The starting design is a 63-residue minibinder with three helices, set against a DsbA family protein from Kitasatospora. Every structure here is a model, so read each effect on binding as a prediction, not a measurement.

Target: MTTEASLPRLELWCELQCPDCRTSLDDVRALRERYGDALTIEFRHFPLERHKHAYEAAEAAEEAFAQGQGWPFVEAVLARTEELAERGQELLIEVAAGLGLDTEEIELALVDGRHTLIVDADQAEGKAIGVTGTPTYVVAGQRLDGGQSQEGLRERIVALLEA

Starting design: QELSPEERELYAVARELKRYRRMRDYPGYDPEEYRELLERYEEMFKEYFGGNGSAALRRRRRQ

The predicted pose of the binder on its target:
Amino acid sequence: MTTEASLPRLELWCELQCPDCRTSLDDVRALRERYGDALTIEFRHFPLERHKHAYEAAEAAEEAFAQGQGWPFVEAVLARTEELAERGQELLIEVAAGLGLDTEEIELALVDGRHTLIVDADQAEGKAIGVTGTPTYVVAGQRLDGGQSQEGLRERIVALLEA
Amino acid sequence: QELSPEERELYAVARELKRYRRMRDYPGYDPEEYRELLERYEEMFKEYFGGNGSAALRRRRRQ
């Protein structure tokens, strides 16, 4: 409840139709293993317009976060990015069902716009701080591109977390 | 708690944007109407949230 985390928050700007975001899950898992509950990794939406199901996937992910299973949902959808590109909403509902989520609420969230403000706010904020693609990490005020250069990325994140 | 009038208006425009995005592949879609609505939304969003509203919106996450 109190904020006495000794580590700055790590933000991952991501969208679920992006294969490079799937690869970034290795770093997310390693960082969680290293720091446990001391590290908060925050998922920030950045749906790329060219990916026709990225926006809907962001809305479904936000609903999954509201139901307490956001990261399992994100990881499951990212593991199946090619299926998302082909099946869209059908895959999102299938993943939600497999996790035991309230799939009626997922379906409603995809139609009624309840999460549109959060998705749009994330995207606008990302653009304002210079995010141009996914994945992008932000920690301690530093933006690190994660999709094109993997060499040393985890070490740079660790150094910024521990500074 | 009840939404403020500004929040209600912002959600209404956001839902309309969602309808336009879904209509992109249908006859009668007017990209200029979408663009104008998006510009209105972005102005309202900036005025209402000014950078602080994003944090408030994210508090609905669990765990």
């Amino acid at each position: 409840m109190t904020t006495e985390a000794s580590l700055p928050r790590l933000e991952l700007w991501c969208e679920l139709q992006c294969p490079d975001c799937r690869t970034s899950l290795d770093d997310v898992r390693a960082l969680r293993e290293r720091y446990g509950d001391a590290l908060t990794i925050e998922f920030r939406h950045f749906p790329l317009e060219r990916h026709k199901h990225a926006y809907e996937a962001a809305e479904a992910a936000e609903e999954a976060f509201a139901q307490g299973q956001g990261w399992p949902f994100v990881e499951a959808v990212l593991a199946r990015t090619e299926e998302l590109a082909e099946r869209g909403q059908e895959l999102l509902i299938e993943v939600a069902a497999g996790l035991g989520l309230d799939t009626e609420e997922i379906e409603l969230a995809l139609v009624d716009g309840r999460h549109t403000l959060i998705v749009d706010a994330d995207q606008a904020e990302g653009k304002a701080i210079g995010v141009t693609g996914t994945p992008t990490y932000v920690v301690a005020g530093q933006r690190l591109d994660g999709g094109q250069s993997q060499e040393g990325l985890r070490e740079r994140i660790v150094a910024l977390l521990e500074a | 708690q009840e939404l403020s009038p500004e929040e209600r208006e912002l959600y209404a425009v956001a839902r309309e944007l969602k309808r336009y995005r879904r209509m992109r592949d249908y006859p009668g879609y007017d990209p200029e109407e979408y663009r104008e609505l998006l510009e209105r939304y972005e102005e309202m969003f900036k005025e209402y949230f000014g950078g602080n509203g994003s944090a408030a919106l994210r508090r609905r996450r669990r765990q």

The binder gathers around a helical stretch of the target containing Leu117 and Ile118. Leu10 and Tyr11 from its first helix, Tyr41 and Phe45 from its second, and Leu57 from its third all touch target Leu117. Near its tail, Arg58 and Arg61 reach acidic target residues.

The first variant, p.Leu57Ser/p.Arg61Asn, ranks worse than the start. Binder Leu57 had rested against target Leu117 and Ile118, while Arg61 paired with target Glu62, touched Phe65 and hydrogen-bonded to the Phe43 backbone. The variant cannot be placed reliably, and either shortened side chain could be responsible.

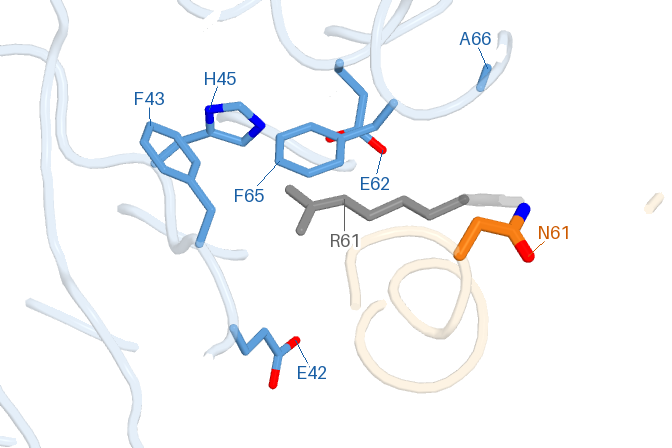
Position 61 in p.Arg61Asn, with the old side chain gray, the new one orange, and target residues including Phe43, Glu62 and Phe65 blue. In every panel, a dashed line is a polar contact in that particular model; only those that persist from model to model count as bonds in the text.

The calculation disfavors p.Arg58Lys/p.Gln63Glu, whose placement is also uncertain. Binder Arg58 had formed salt bridges with target Glu42 and Asp122, whereas Gln63 only grazed target Gly68. Lysine keeps the charge but lacks arginine's broad hydrogen-bonding group, which may matter, as may the added acid.

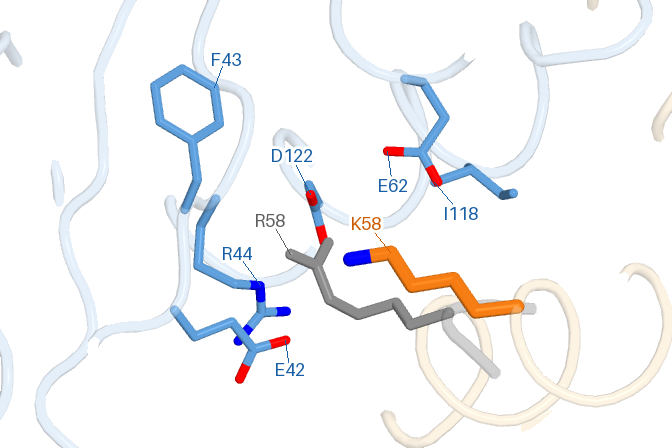
The p.Arg58Lys site with target Glu42, Arg44 and Asp122.

On its own, p.Leu57Arg ranks worse and yields no dependable binding geometry. The likely difficulty is putting a charge where leucine met the greasy target pair Leu117 and Ile118.

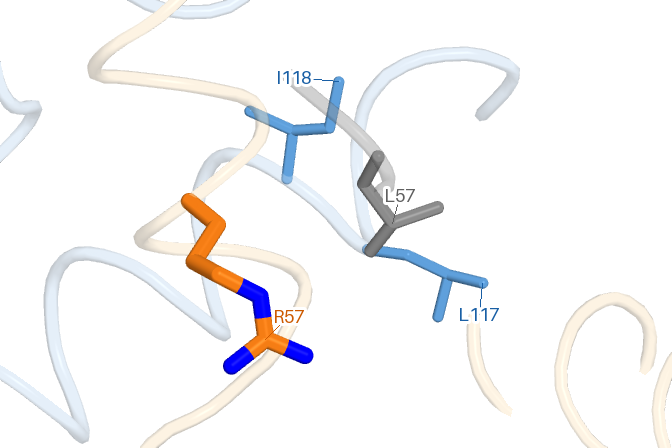
The p.Leu57Arg variant overlaid on the earlier pose, beside target Leu117 and Ile118.

With p.Leu10Arg, the design is again disfavored. Binder Leu10 had leaned on target Leu117, and the model no longer settles on a clear arrangement. A charged group probably suits this nonpolar contact poorly.

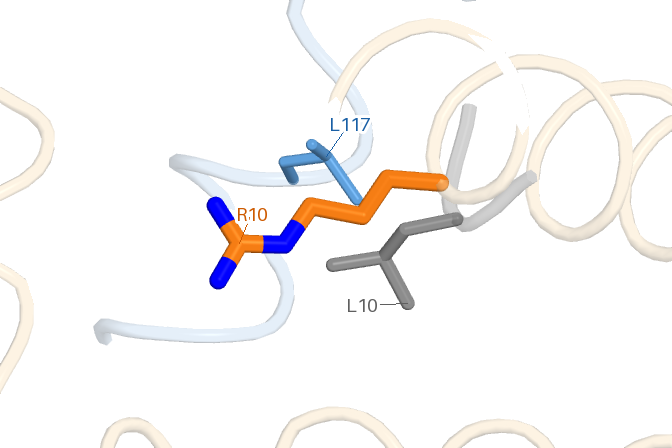
The p.Leu10Arg variant overlaid on the earlier pose, beside target Leu117.

The pair p.Ala14Lys/p.Phe45Leu ranks far better and becomes the running best. Binder Ala14 only touched target Thr116; lysine keeps that contact and reaches Asp120 for a salt bridge and Tyr55 for a hydrogen bond. Binder Leu45 retains phenylalanine's contacts with target Leu117 and Ala121 and adds Asp120. The binder shifts, its Glu42 pairing with target Lys127 while its Arg15 and Lys18 lose links to target Asp112 and Glu59. The new charge pairing is an attractive explanation, but neither mutation is tested alone.

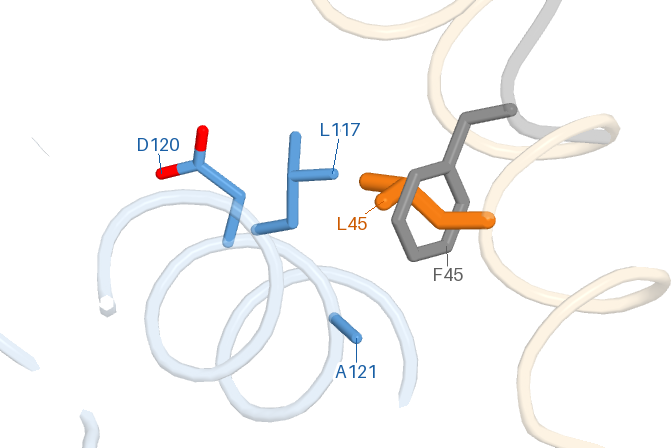
The p.Phe45Leu site with target Leu117, Asp120 and Ala121.

Adding p.Tyr48Trp/p.Phe49Met is favored, and both mutations are carried forward. Binder Tyr48 had no consistent partner, but the larger tryptophan reaches target Leu117. At position 49, methionine trades target Leu117 and Ile118 for Ala124 and Glu125, keeping Ala121. Together they may cover the target helix more fully. As the binder moves, its Tyr11 gains a hydrogen bond to the target Arg114 backbone, although the links to target Tyr55 and Lys127 lapse.

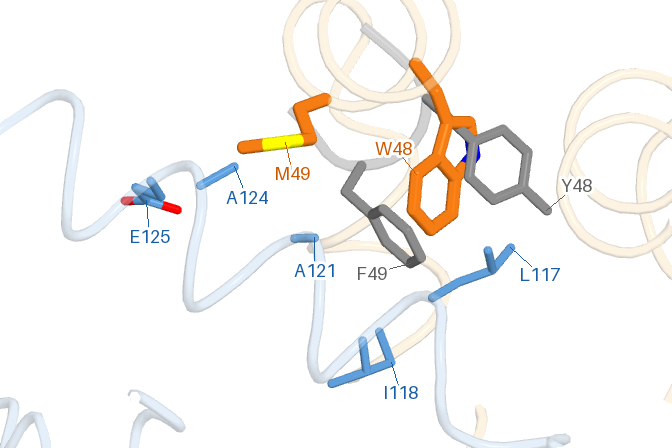
The p.Tyr48Trp/p.Phe49Met sites with target Leu117, Ile118, Ala121, Ala124 and Glu125.

Next, p.Ser54Tyr ranks about level with the running best and is not kept. Serine only brushed target Ile118 and Ala121, whereas tyrosine hydrogen-bonds to Arg44, Asp122 and Glu125. However, binder Arg58 loses its salt bridge to Asp122, and the tail's backbone bonds rearrange. The gains and losses appear to cancel.

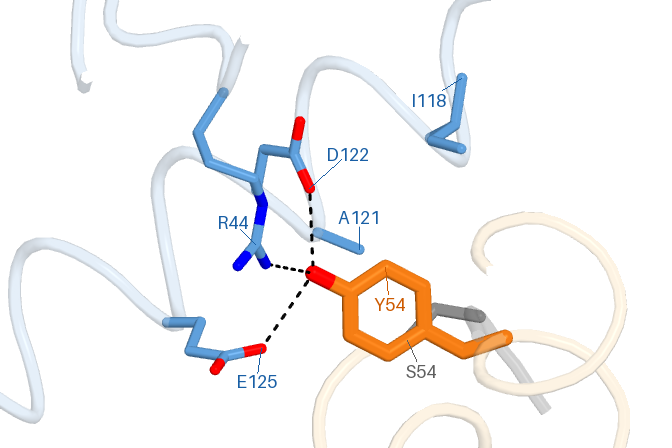
The p.Ser54Tyr site with target Arg44, Asp122 and Glu125.

The variant p.Leu10Ala/p.Leu57Arg ranks far worse. Binder Ala10 still touches target Leu117, but Arg57 gives up leucine's contact with Ile118 and finds no lasting replacement. The binder shifts, and its Arg58 separates from target Glu42. Thinning two hydrophobic contacts at once plausibly loosens the fit.

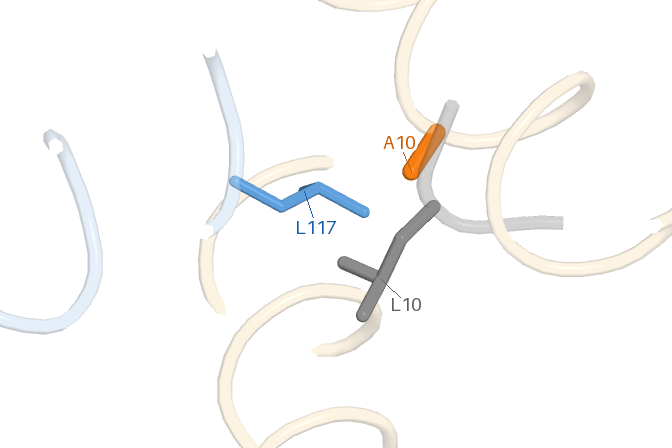
The p.Leu10Ala site with target Leu117.

Combining p.Leu10Ala/p.Ser54Tyr is disfavored. Binder Tyr54 again bonds to target Arg44, Asp122 and Glu125, and Ala10 stays against Leu117, but the pose moves and binder Met49 leaves target Ala124. Since the tyrosine alone was neutral on this background, suspicion falls on the alanine.

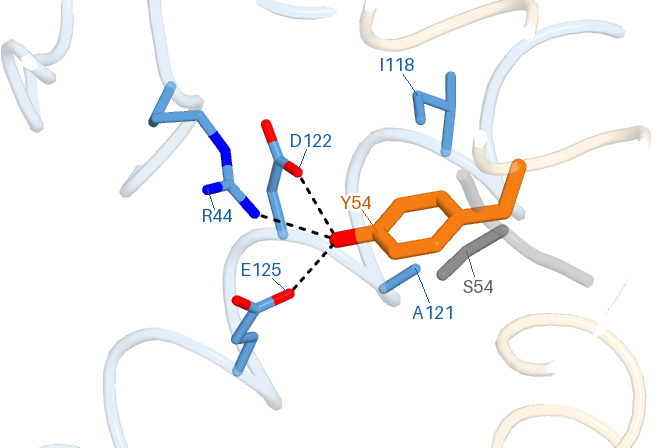
The p.Ser54Tyr site with target Arg44, Ile118, Ala121, Asp122 and Glu125.

The loop mutation p.Asn52Gly ranks better and joins the running best. Neither residue makes a sustained contact with the target. Elsewhere, binder Lys14 regains its bond to target Tyr55, and Leu45 loses target Ala121. Glycine may ease the turn between the binder's second and third helices, but the contacts alone do not explain the gain.

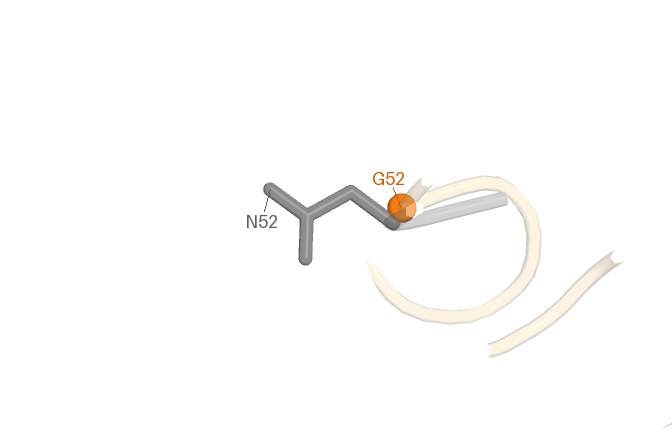
The p.Asn52Gly site, with no target residue near enough to draw.

On this new background, p.Leu10Ala/p.Ser54Tyr is strongly disfavored. Alanine still meets target Leu117, and tyrosine makes its familiar bonds plus one to the Asp122 backbone. Yet the binder shifts and loses its Lys14 bond to target Tyr55, its Met49 contact with Ala124 and its Arg58 bridge to Asp122. Extra hydrogen bonds at one site do not guarantee a better interface.

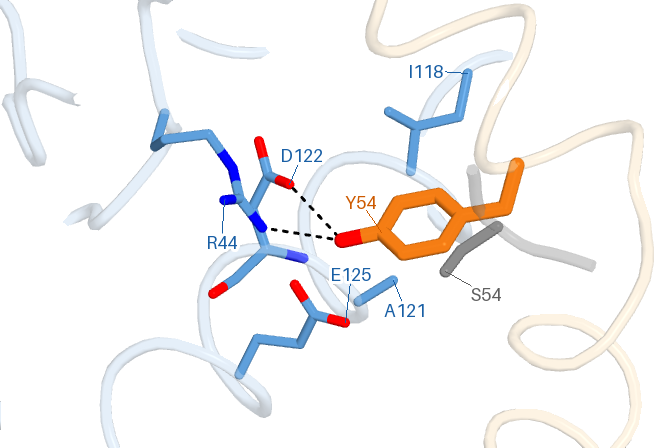
The p.Ser54Tyr site with target Arg44, Ala121, Asp122 and Glu125.

The ranking is also far worse for p.Tyr11Phe/p.Leu57Arg. Without its hydroxyl, binder residue 11 cannot bond to the target Arg114 backbone and touches only Leu117. Binder Arg57 does lie against target Ile118 here, but the pose changes, and Met49 leaves target Ala124 and Glu125. Either mutation could contribute.

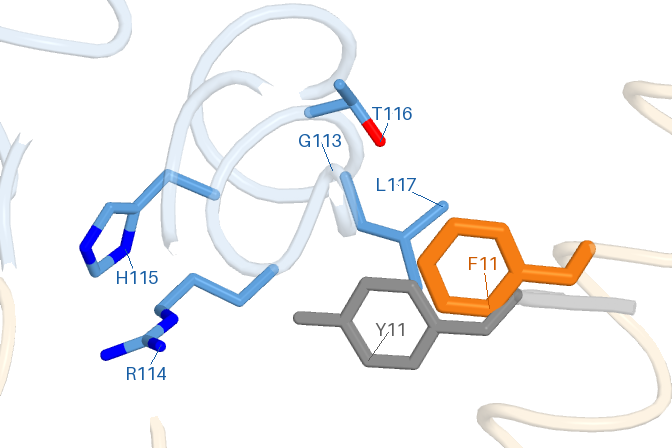
The p.Tyr11Phe site with target Arg114 and Leu117.

The variant p.Ser54Tyr/p.Leu57Arg ranks worse. Tyrosine makes its usual polar contacts and arginine keeps touching target Ile118, but binder Arg58 exchanges target Asp122 for Glu11 and comes near the like-charged Arg9. Every arginine tried at position 57 has accompanied a drop, suggesting that it is a poor substitute even when it keeps the contact.

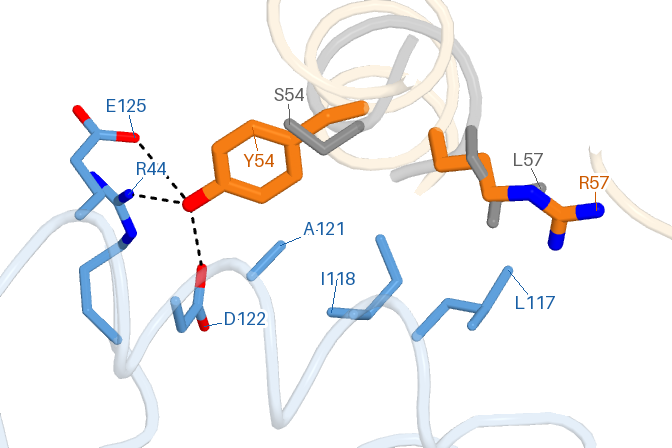
The p.Ser54Tyr/p.Leu57Arg sites with target Arg44, Ile118, Asp122 and Glu125.

By itself, p.Leu10Ala ranks far worse. Alanine still reaches target Leu117, but the binder repositions, losing hydrogen bonds from its Lys14 to target Tyr55 and from its Arg61 to the target Arg114 backbone. Leucine's bulk probably helps hold the whole binder in register, and its removal could account for much of the decline in the earlier pairs containing this mutation.

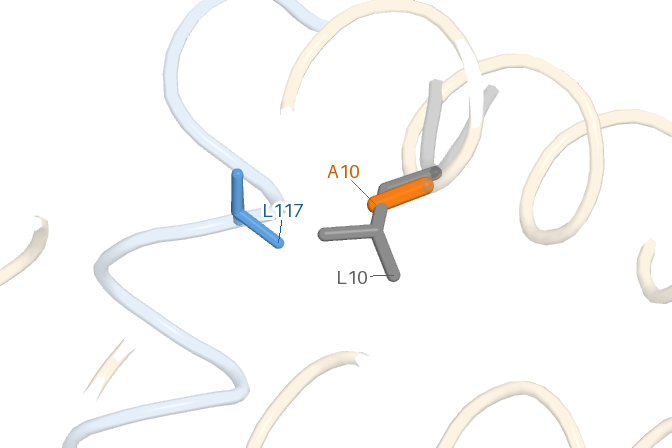
Binder position 10 in p.Leu10Ala, beside target Leu117.

The calculation strongly disfavors p.Tyr41Gln/p.Arg62Glu and finds no trustworthy placement for it. Binder Tyr41 had covered target Leu117 and hydrogen-bonded to Asp120. Binder Arg62 had paired with target Glu62, touched Phe65 and bonded to the Phe43 backbone. Losing the ring and placing an acid near another acid are both plausible costs.

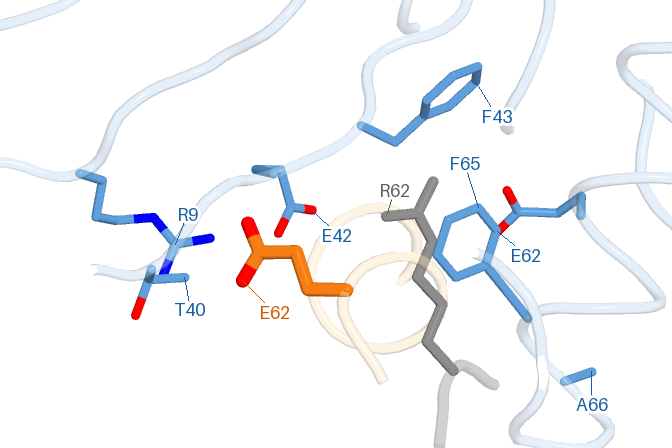
The p.Arg62Glu variant overlaid on the earlier pose, with target Phe43, Glu62 and Phe65.

With p.Lys18Arg/p.Tyr41Phe, the ranking is essentially unchanged, so the running best stays. Binder Lys18 had only skimmed the target, while arginine bonds to the target Leu110 backbone. Binder Phe41 keeps target Leu117 but loses Asp120, and the bond to target Tyr55 also disappears. The ring may matter more than the hydroxyl at position 41, unless the arginine masks a loss.

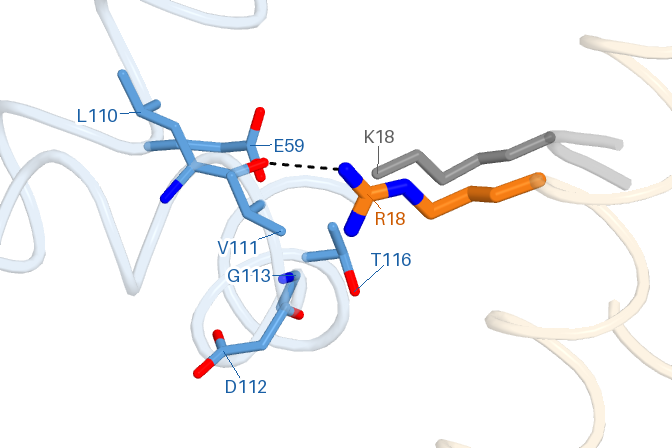
The p.Lys18Arg site with target Leu110, Val111 and Gly113.

The pair p.Tyr11Phe/p.Ser54Phe ranks far worse. Binder Phe11 stays against target Arg114 and Leu117 but lacks the backbone hydrogen bond. Binder Phe54 contacts target Ile118, Ala121, Asp122 and Glu125, covering two acids without offering them a polar partner. Both changes could leave polar groups unsatisfied, and their effects cannot be separated.

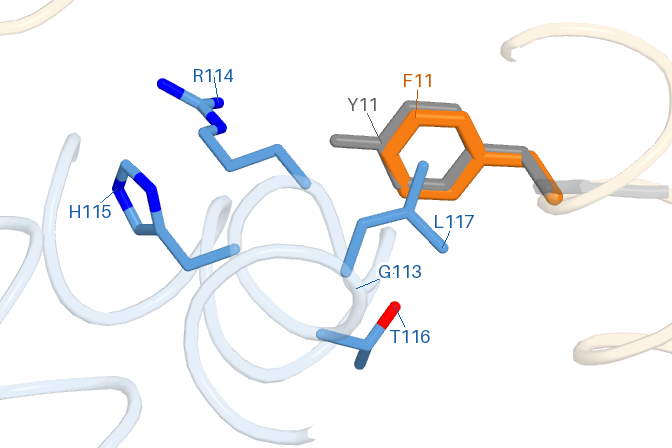
Binder position 11 in p.Tyr11Phe, beside target Arg114, Thr116 and Leu117.

The best design overall carries p.Ala14Lys/p.Phe45Leu/p.Tyr48Trp/p.Phe49Met/p.Asn52Gly. It ranks far better than the start, and its interface is predicted with confidence.

Final design: QELSPEERELYAVKRELKRYRRMRDYPGYDPEEYRELLERYEEMLKEWMGGGGSAALRRRRRQ

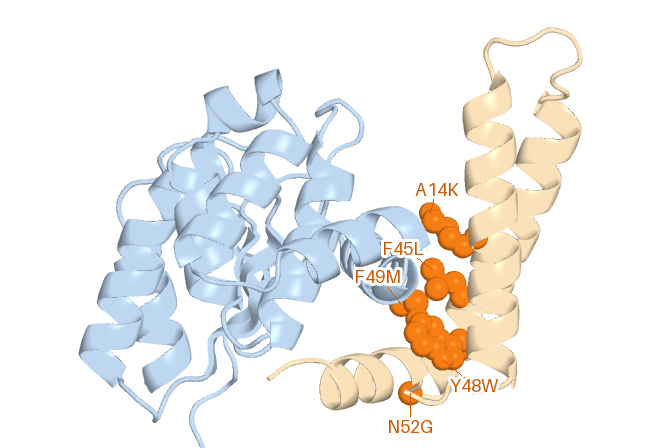
The final complex, with the target pale blue, the binder pale orange and the side chains that differ from the start as orange spheres.

For this target, the predictions favor substantial hydrophobic side chains around its Leu117 and Ile118: binder Leu10, Leu57 and Trp48, with aromatic rings at 11 and 41. Binder Leu45 and Met49 extend that cover along target Asp120 to Glu125. Around this center, the favored design places Lys14 against target Asp120, Arg58 against Asp122 and Arg62 against Glu62, while Tyr11 and Arg61 bond to the target Arg114 backbone. Glycine is preferred to asparagine at binder position 52.

The clearest changes to avoid are shrinking binder Leu10 and putting arginine at 10 or 57. Removing the Tyr11 hydroxyl and replacing the tail's arginines also look unfavorable, though those mutations appear only in pairs. An aromatic ring at 54 brings more contacts but no predicted advantage over serine.